# Reading a nanobody interface on Bsl4628, one side chain at a time

The starting design is a 119-residue nanobody that rests its CDR2 and CDR3 loops, along with one face of its framework, against helices and adjoining loops of the bacterial protein Bsl4628. The structures and binding effects described here may be plausible, but all are computed, not measured.

Target sequence: MHDVREKQREARRKIIRQWAKLPKDKRQSMEGISEFARTAAQQNEKAFVRSRRDPHEKIMGWLLPRAHL

Starting nanobody: QVQLQESGGGLVQAGGSLRLSCAASERADNILIMGWYRQAPGKEREFVATISGGGNTYYADSVKGRFTISRDNAKNTVYLQMNSLKPEDTAVYYCAALVRRGGIARDYWGQGTQVTVSS

Folding the sequences together gives this model.
Amino acid sequence: MHDVREKQREARRKIIRQWAKLPKDKRQSMEGISEFARTAAQQNEKAFVRSRRDPHEKIMGWLLPRAHL
Amino acid sequence: QVQLQESGGGLVQAGGSLRLSCAASERADNILIMGWYRQAPGKEREFVATISGGGNTYYADSVKGRFTISRDNAKNTVYLQMNSLKPEDTAVYYCAALVRRGGIARDYWGQGTQVTVSS
Repeated sequence: MHDVREKQREARRKIIRQWAKLPKDKRQSMEGISEFARTAAQQNEKAFVRSRRDPHEKIMGWLLPRAHL
Repeated sequence: QVQLQESGGGLVQAGGSLRLSCAASERADNILIMGWYRQAPGKEREFVATISGGGNTYYADSVKGRFTISRDNAKNTVYLQMNSLKPEDTAVYYCAALVRRGGIARDYWGQGTQVTVSS
């Protein structure tokens, strides 16, 4: 149905919100973003069950454009 | 320390093209992410494009369809092909990389290369 894509959009919004709540110094390096993305991928496995792309890399794609590096 | 050296910047008229290069002093296996950021005078540094070790690419909305990032692992070099350039693309372009050595990952930045697009 439409549901797999909606679950991923919901997870994306949640992950971005969680990242944005981190202290600023935790959001200012690729290293820090990468560590957060790894944890977020593990915590949201159900949202990525149908994804052909590595969840960590997908989350990096969402966060790097938003980061103030 | 890892060094990143940008090249390929210059002056070009609107509608033109440039190709930036960034050579890394590190083996490709250790480079997790490479990419480009840019900073125009009086503005904050902004994301342009990245390419991961798996080859996945990501672009800022403002450059999507006009810019292409690619990677030559044999030369440890990332490229940014910039087509249909606009005056708004004028900025210093910085290469950045996330490099893991001995289990420790760190960010590295180049010195920047100037791109100027005249109308």

Residues are numbered sequentially along each chain, without an antibody numbering scheme.

In CDR3, L98 and D107 meet the start of a target helix at M30 and E31. In CDR2, S52, N56 and Y58 all hydrogen-bond to target E57, while T50 touches target L64. The framework lays Y37, F47 and W109 over a nonpolar patch formed by target M30, L64, P65 and L69, and its E44 hydrogen-bonds to target H68. Each mutant below is built on the best design so far, called the working design, and compared with it.

## The loops facing the target helices

L98->I, in CDR3, is predicted to impair binding. The leucine rests against target M30 and E31, whereas the isoleucine mutant cannot be placed reliably on the target. The two side chains are the same size, so branching closer to the backbone may be what spoils the fit.

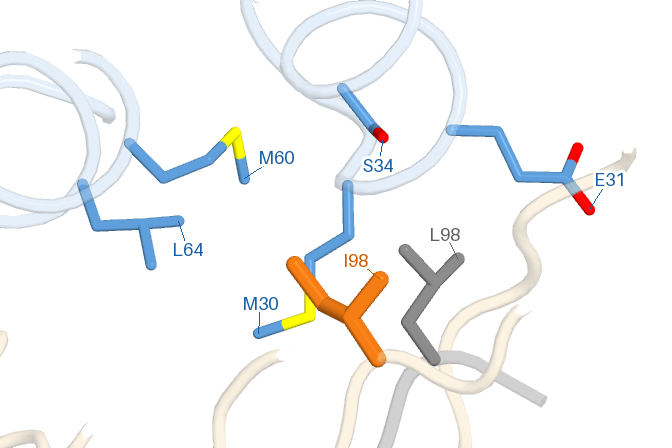
L98->I, with the old side chain in gray, the new one in orange, and target residues including M30, E31 and S34 in blue. Throughout, dashed lines are the polar contacts of just the one model drawn; some don't hold up in repeat predictions, and the text doesn't count them.

S52->V + L98->F also impairs predicted binding, and yields no dependable structure. Valine lacks the hydroxyl that links CDR2 to target E57, and phenylalanine may be too bulky beside target M30 and E31. Either replacement could be responsible.

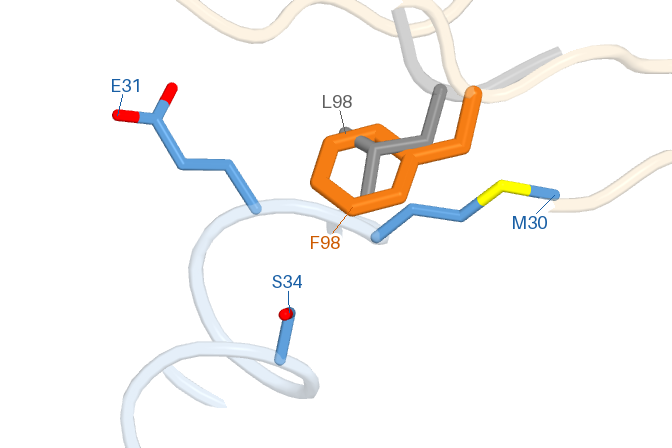
L98->F beside target M30, E31 and S34.

L32->E + Y58->H is predicted to improve binding greatly. In CDR1, L32 has no steady partner, but glutamate forms a hydrogen bond to target S34 and a salt bridge with target R38. In CDR2, histidine stays against target G61, though here it lacks the tyrosine's bond to the backbone of target E57. The new charge pair is the likelier source of the gain, although neither replacement is tested alone. Both enter the working design.

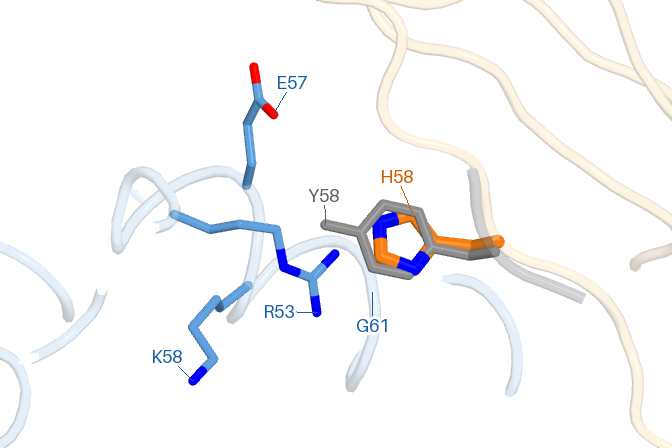
Y58->H near target R53, E57 and G61.

## CDR2 and target E57

T50->S + N56->D leaves predicted binding about where it was. Without threonine's methyl group, binder position 50 only grazes target L64. Aspartate still lies against target E57, but it trades asparagine's hydrogen bond for two neighboring negative charges. These apparent losses do not explain the neutral result, and neither replacement is kept.

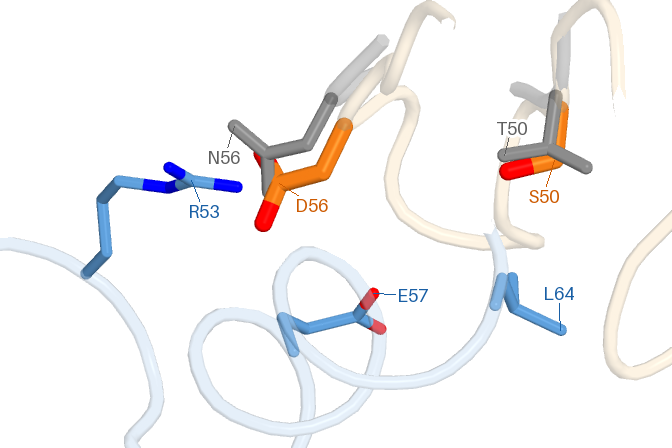
T50->S + N56->D with target R53, E57 and L64.

With S52->R, modelled binding is severely impaired. Serine reaches target E57 with a short hydrogen bond, while the arginine mutant has no trustworthy placement. A positive charge beside a glutamate sounds attractive, but there is probably too little room for such a long side chain.

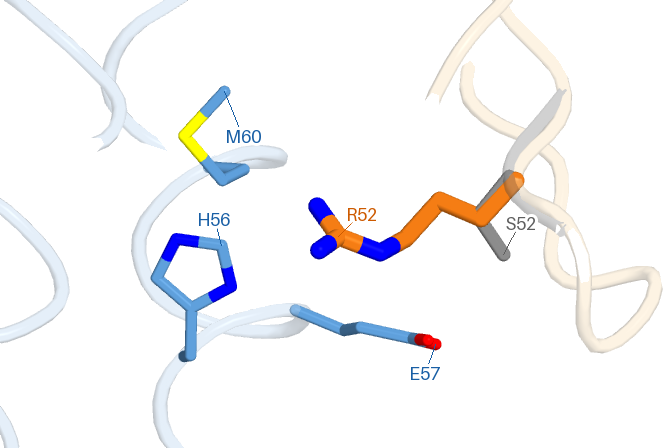
S52->R, laid onto the earlier design's pose, beside target H56, E57 and M60.

N56->Y + H58->Y is predicted to make little difference. At binder position 56, tyrosine gives up the hydrogen bond to target E57 and lies against both that residue and target R53, perhaps an even trade. At position 58, either ring covers target G61. The working design keeps N56 and H58.

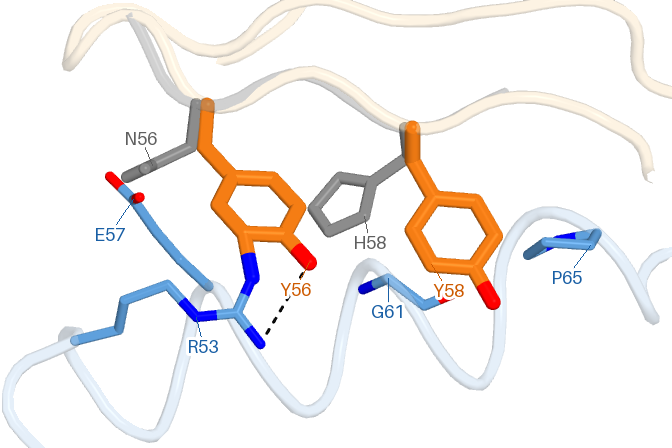
N56->Y + H58->Y with target R53, E57, G61 and P65.

## CDR3 along the helix from target M30 to R38

R100->E is predicted to impair binding sharply. This CDR3 arginine sits close to the like charge of target R38, so reversing it might seem helpful. Yet the glutamate finds no lasting partner, and binder E32 loses its hydrogen bond to target S34. One possible reason is that nearby target E35 makes this spot unwelcoming to an acid.

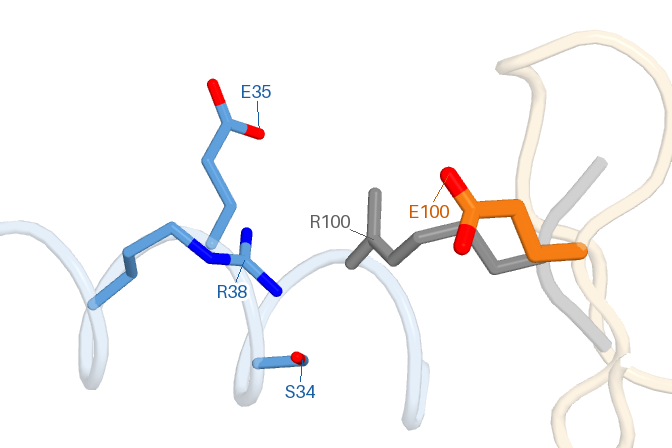
R100->E opposite target S34, E35 and R38.

L98->P + A105->L heavily impairs computed binding too. Before the change, L98 lies against target M30 and E31, and A105, also in CDR3, just brushes target E31. Afterward, no reliable complex emerges. Proline could distort the loop as well as remove the leucine's packing, but its effect cannot be separated from the added bulk at 105.

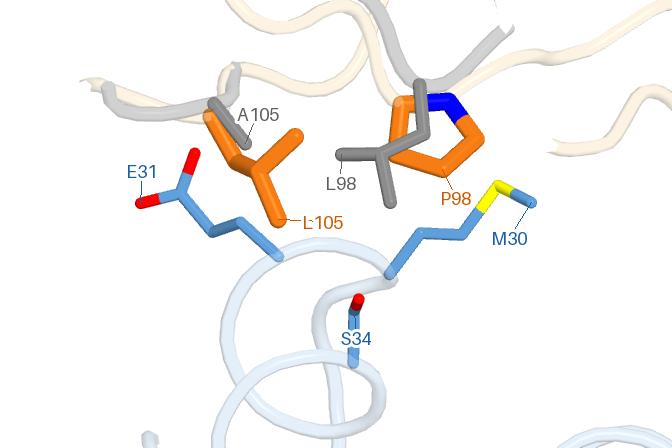
L98->P + A105->L near target M30, E31 and S34.

## The far end of CDR2 and the base of CDR3

On its own, N56->D has no appreciable effect on predicted binding. Aspartate loses the hydrogen bond to target E57 and brings a like charge close to it, but gains packing and a salt bridge with target R53. Binder S52 also settles against target E57. Gains and losses plausibly cancel, and N56 stays.

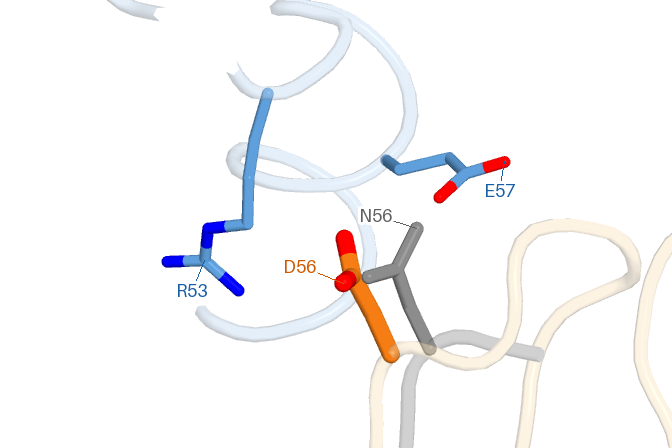
N56->D beside target R53 and E57.

H58->W + D107->L is expected to impair binding substantially. Tryptophan preserves the contact with target G61. At the base of CDR3, however, D107 touches target S29 and M30 and hydrogen-bonds to the backbone of target M30 and E31, while leucine retains only the M30 packing. Aspartate suits the exposed backbone NH groups at the start of a helix, so its loss is the likelier cause. New packing by binder S52 and R100 does not rescue the pair.

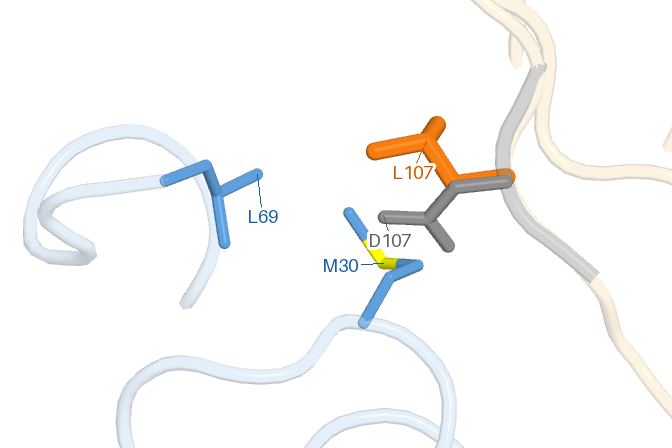
D107->L near target M30 and L69, with the old binder laid onto the new pose.

Predicted binding holds steady with H58->Q. Glutamine covers target G61 as histidine does, suggesting that the flat patch a glycine leaves on a helix does not require a ring. H58 remains in the working design.

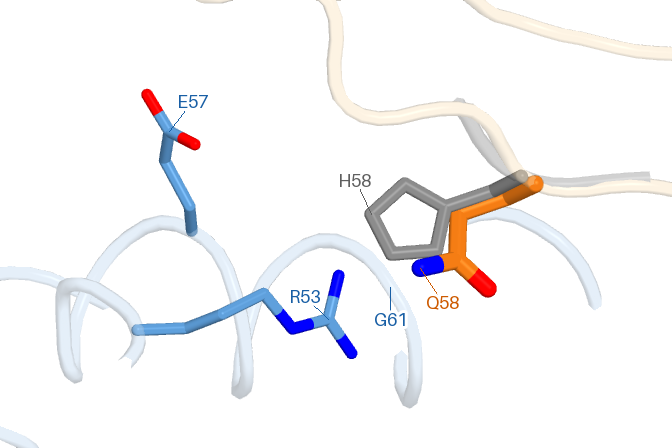
H58->Q with target R53, E57 and G61.

I33->L + N56->Y is predicted to improve binding. In CDR1, isoleucine scarcely reaches target M30 and L64, whereas leucine nestles against both. The tyrosine exchanges a hydrogen bond to target E57 for broad contact with target R53, D54 and E57. Since Y56 appears in an earlier neutral pair, better nonpolar packing at 33 is an appealing explanation, though no mutant isolates it. Both replacements are carried forward.

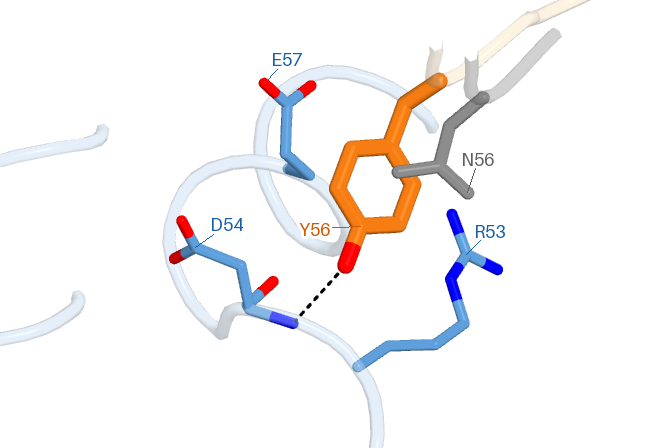
N56->Y against target R53, D54 and E57.

A105->H + D107->F strongly impairs modelled binding. Alanine touches target E31, while histidine instead hydrogen-bonds to target S34 and R38. Phenylalanine meets target M30 and L69 and has a backbone hydrogen bond with target E31, but its ring cannot accept bonds as aspartate does. Meanwhile, binder E32 loses its bond to target S34, and binder L33 shifts from target M30 and L64 to M60. The new contacts seem to come at the expense of more useful ones.

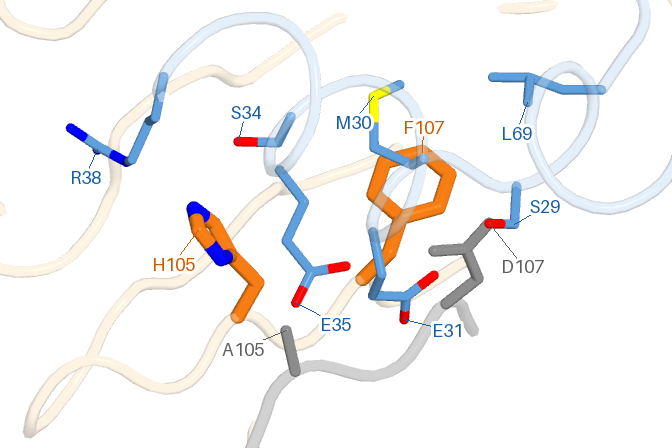
A105->H + D107->F among target M30, E31, S34, R38 and L69.

Y56->K is predicted to impair binding by a wide margin. Tyrosine spreads over target R53, D54 and E57, but lysine holds on to none of them. Although two acids are nearby, a flexible chain seems a poor substitute for a flat ring, and target R53 may repel its charge.

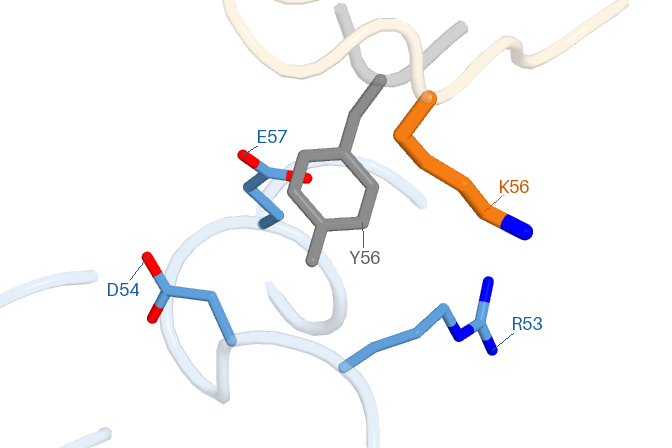
Y56->K near target R53, D54 and E57.

## The rim around target E31, S34 and R38

A105->G improves predicted binding and joins the working design. Removing the methyl group leaves only a faint contact with target E31, while framework R45 gains a hydrogen bond to the backbone of target L69. Glycine may let CDR3 relax so that the nanobody seats better as a whole.

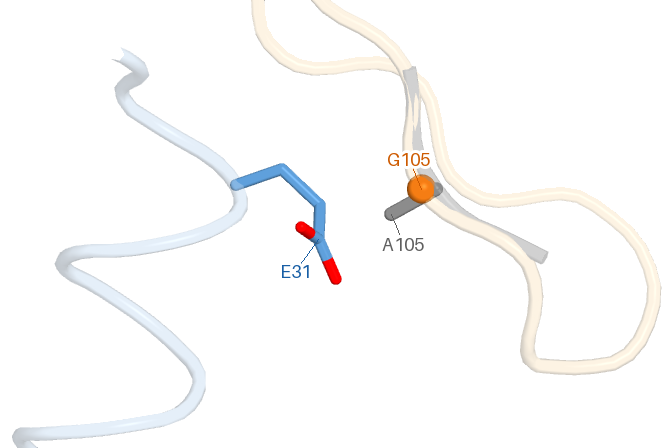
A105->G beside target E31.

With G105->D, computed binding is greatly impaired. Where glycine only skims target E31, aspartate hydrogen-bonds to target S34 and forms a salt bridge with target R38. Both are already partners of binder E32, which loses its S34 bond, so the two acids may be competing. Binder L33, S52 and L98 gain some packing, but R45 lets go of target L69, and T50 of target L64.

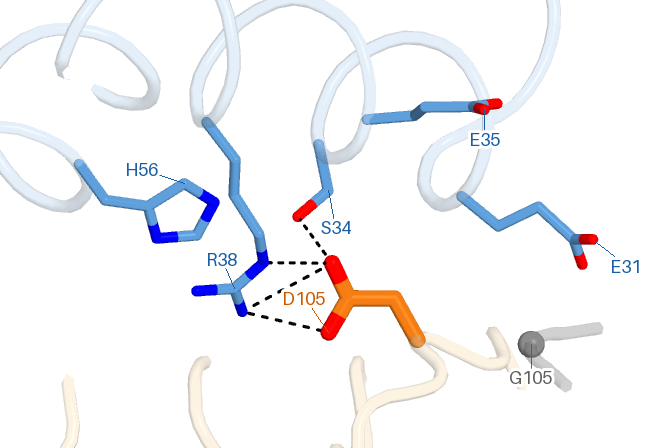
G105->D with target E31, S34, E35 and R38.

E32->Y + D107->Y is predicted to impair binding severely, and the mutant has no convincing position on the target. It removes two binder carboxylates, one engaging target S34 and R38 and the other the backbone of target M30 and E31. Bulky, neutral tyrosines probably cannot do those jobs, though the cost of each is unknown.

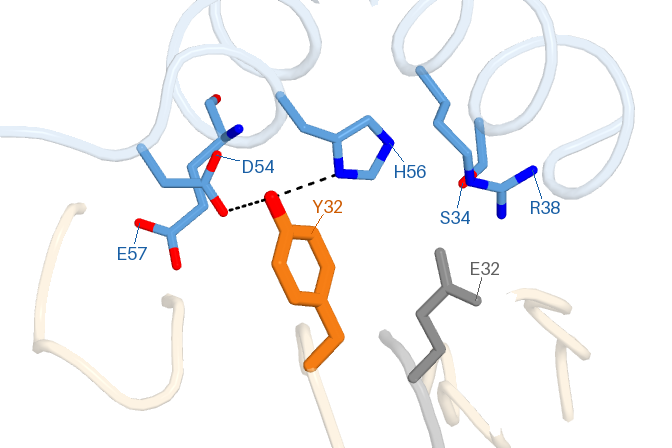
E32->Y among target S34, R38, D54, H56 and E57.

H58->K + G105->K impairs predicted binding. In the working design, H58 covers target G61 and now also bonds to the backbone of target E57; lysine touches target G61 and P65 without that bond. The lysine at 105 adds packing with target E31 and a hydrogen bond to target S34. However, two salt bridges disappear, from binder E32 to target R38 and from binder R100 to target E35. These losses may outweigh the gains, even with R100 no longer near the like charge of target R38.

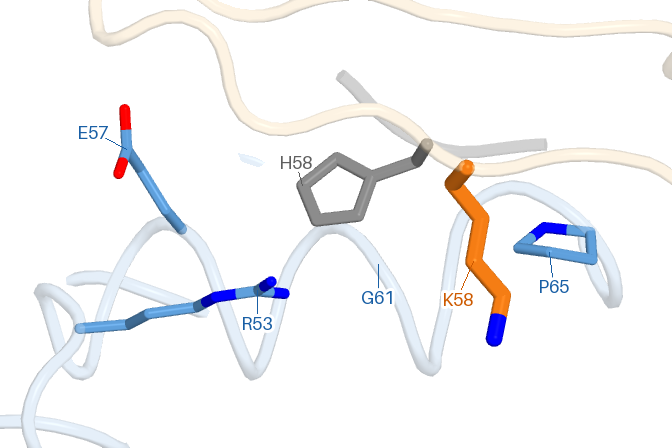
H58->K near target R53, E57, G61 and P65.

G105->L is expected to impair binding as well. Leucine makes fuller contact with target E31 than glycine does, but three polar links are lost: binder E32 to target S34, binder R45 to target L69, and binder R100 to target E35. As with aspartate, a side chain here appears to unsettle contacts elsewhere.

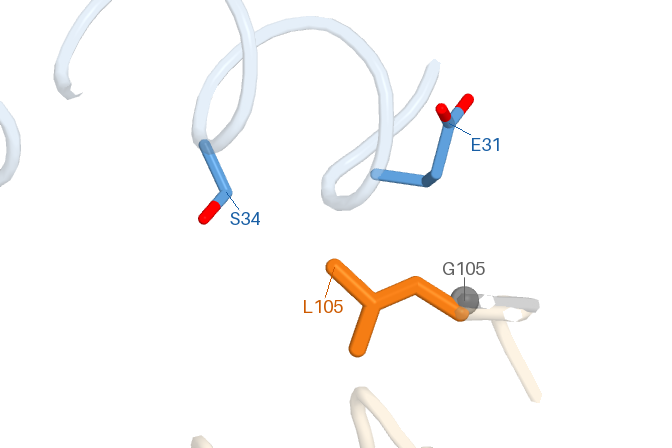
G105->L beside target E31 and S34.

## The whole interface

The best design overall carries L32->E + I33->L + N56->Y + Y58->H + A105->G. It is predicted to bind far better than the start, and its interface is modelled with confidence.

Final nanobody: QVQLQESGGGLVQAGGSLRLSCAASERADNIELMGWYRQAPGKEREFVATISGGGYTHYADSVKGRFTISRDNAKNTVYLQMNSLKPEDTAVYYCAALVRRGGIGRDYWGQGTQVTVSS

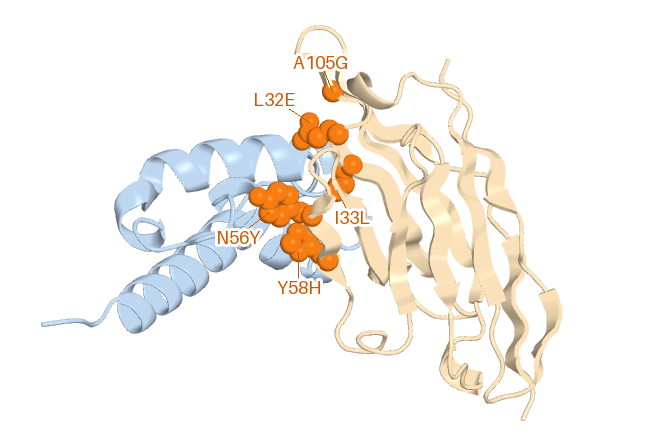
The final complex, with the target in pale blue, the binder in pale orange, and side chains that differ from the start as orange spheres.

For this target, the predictions favor two acidic anchors: glutamate at binder position 32 for target S34 and R38, and aspartate at 107 for the backbone of target M30 and E31. The evidence for both comes from contacts and paired replacements. The favored nonpolar core has leucines at 33 and 98 against target M30, with framework Y37, F47 and W109 covering target L64, P65 and L69.

In CDR2, the models favor a small hydrogen-bonding serine at 52 for target E57 and, alongside L33, a tyrosine at 56 across target R53 and E57. Binder position 58 appears more tolerant, with histidine and glutamine serving about equally over target G61. In CDR3, they favor arginine at 100 for target E35, and glycine at 105.

The predictions argue against bulk at binder positions 52 or 105, reshaping L98, lysine at 56, an acid at 100 or 105, and nonpolar or aromatic substitutes for D107. An extra hydrogen bond or salt bridge is no assurance of better predicted binding, especially when it disturbs the hold of binder E32 on target S34 and R38.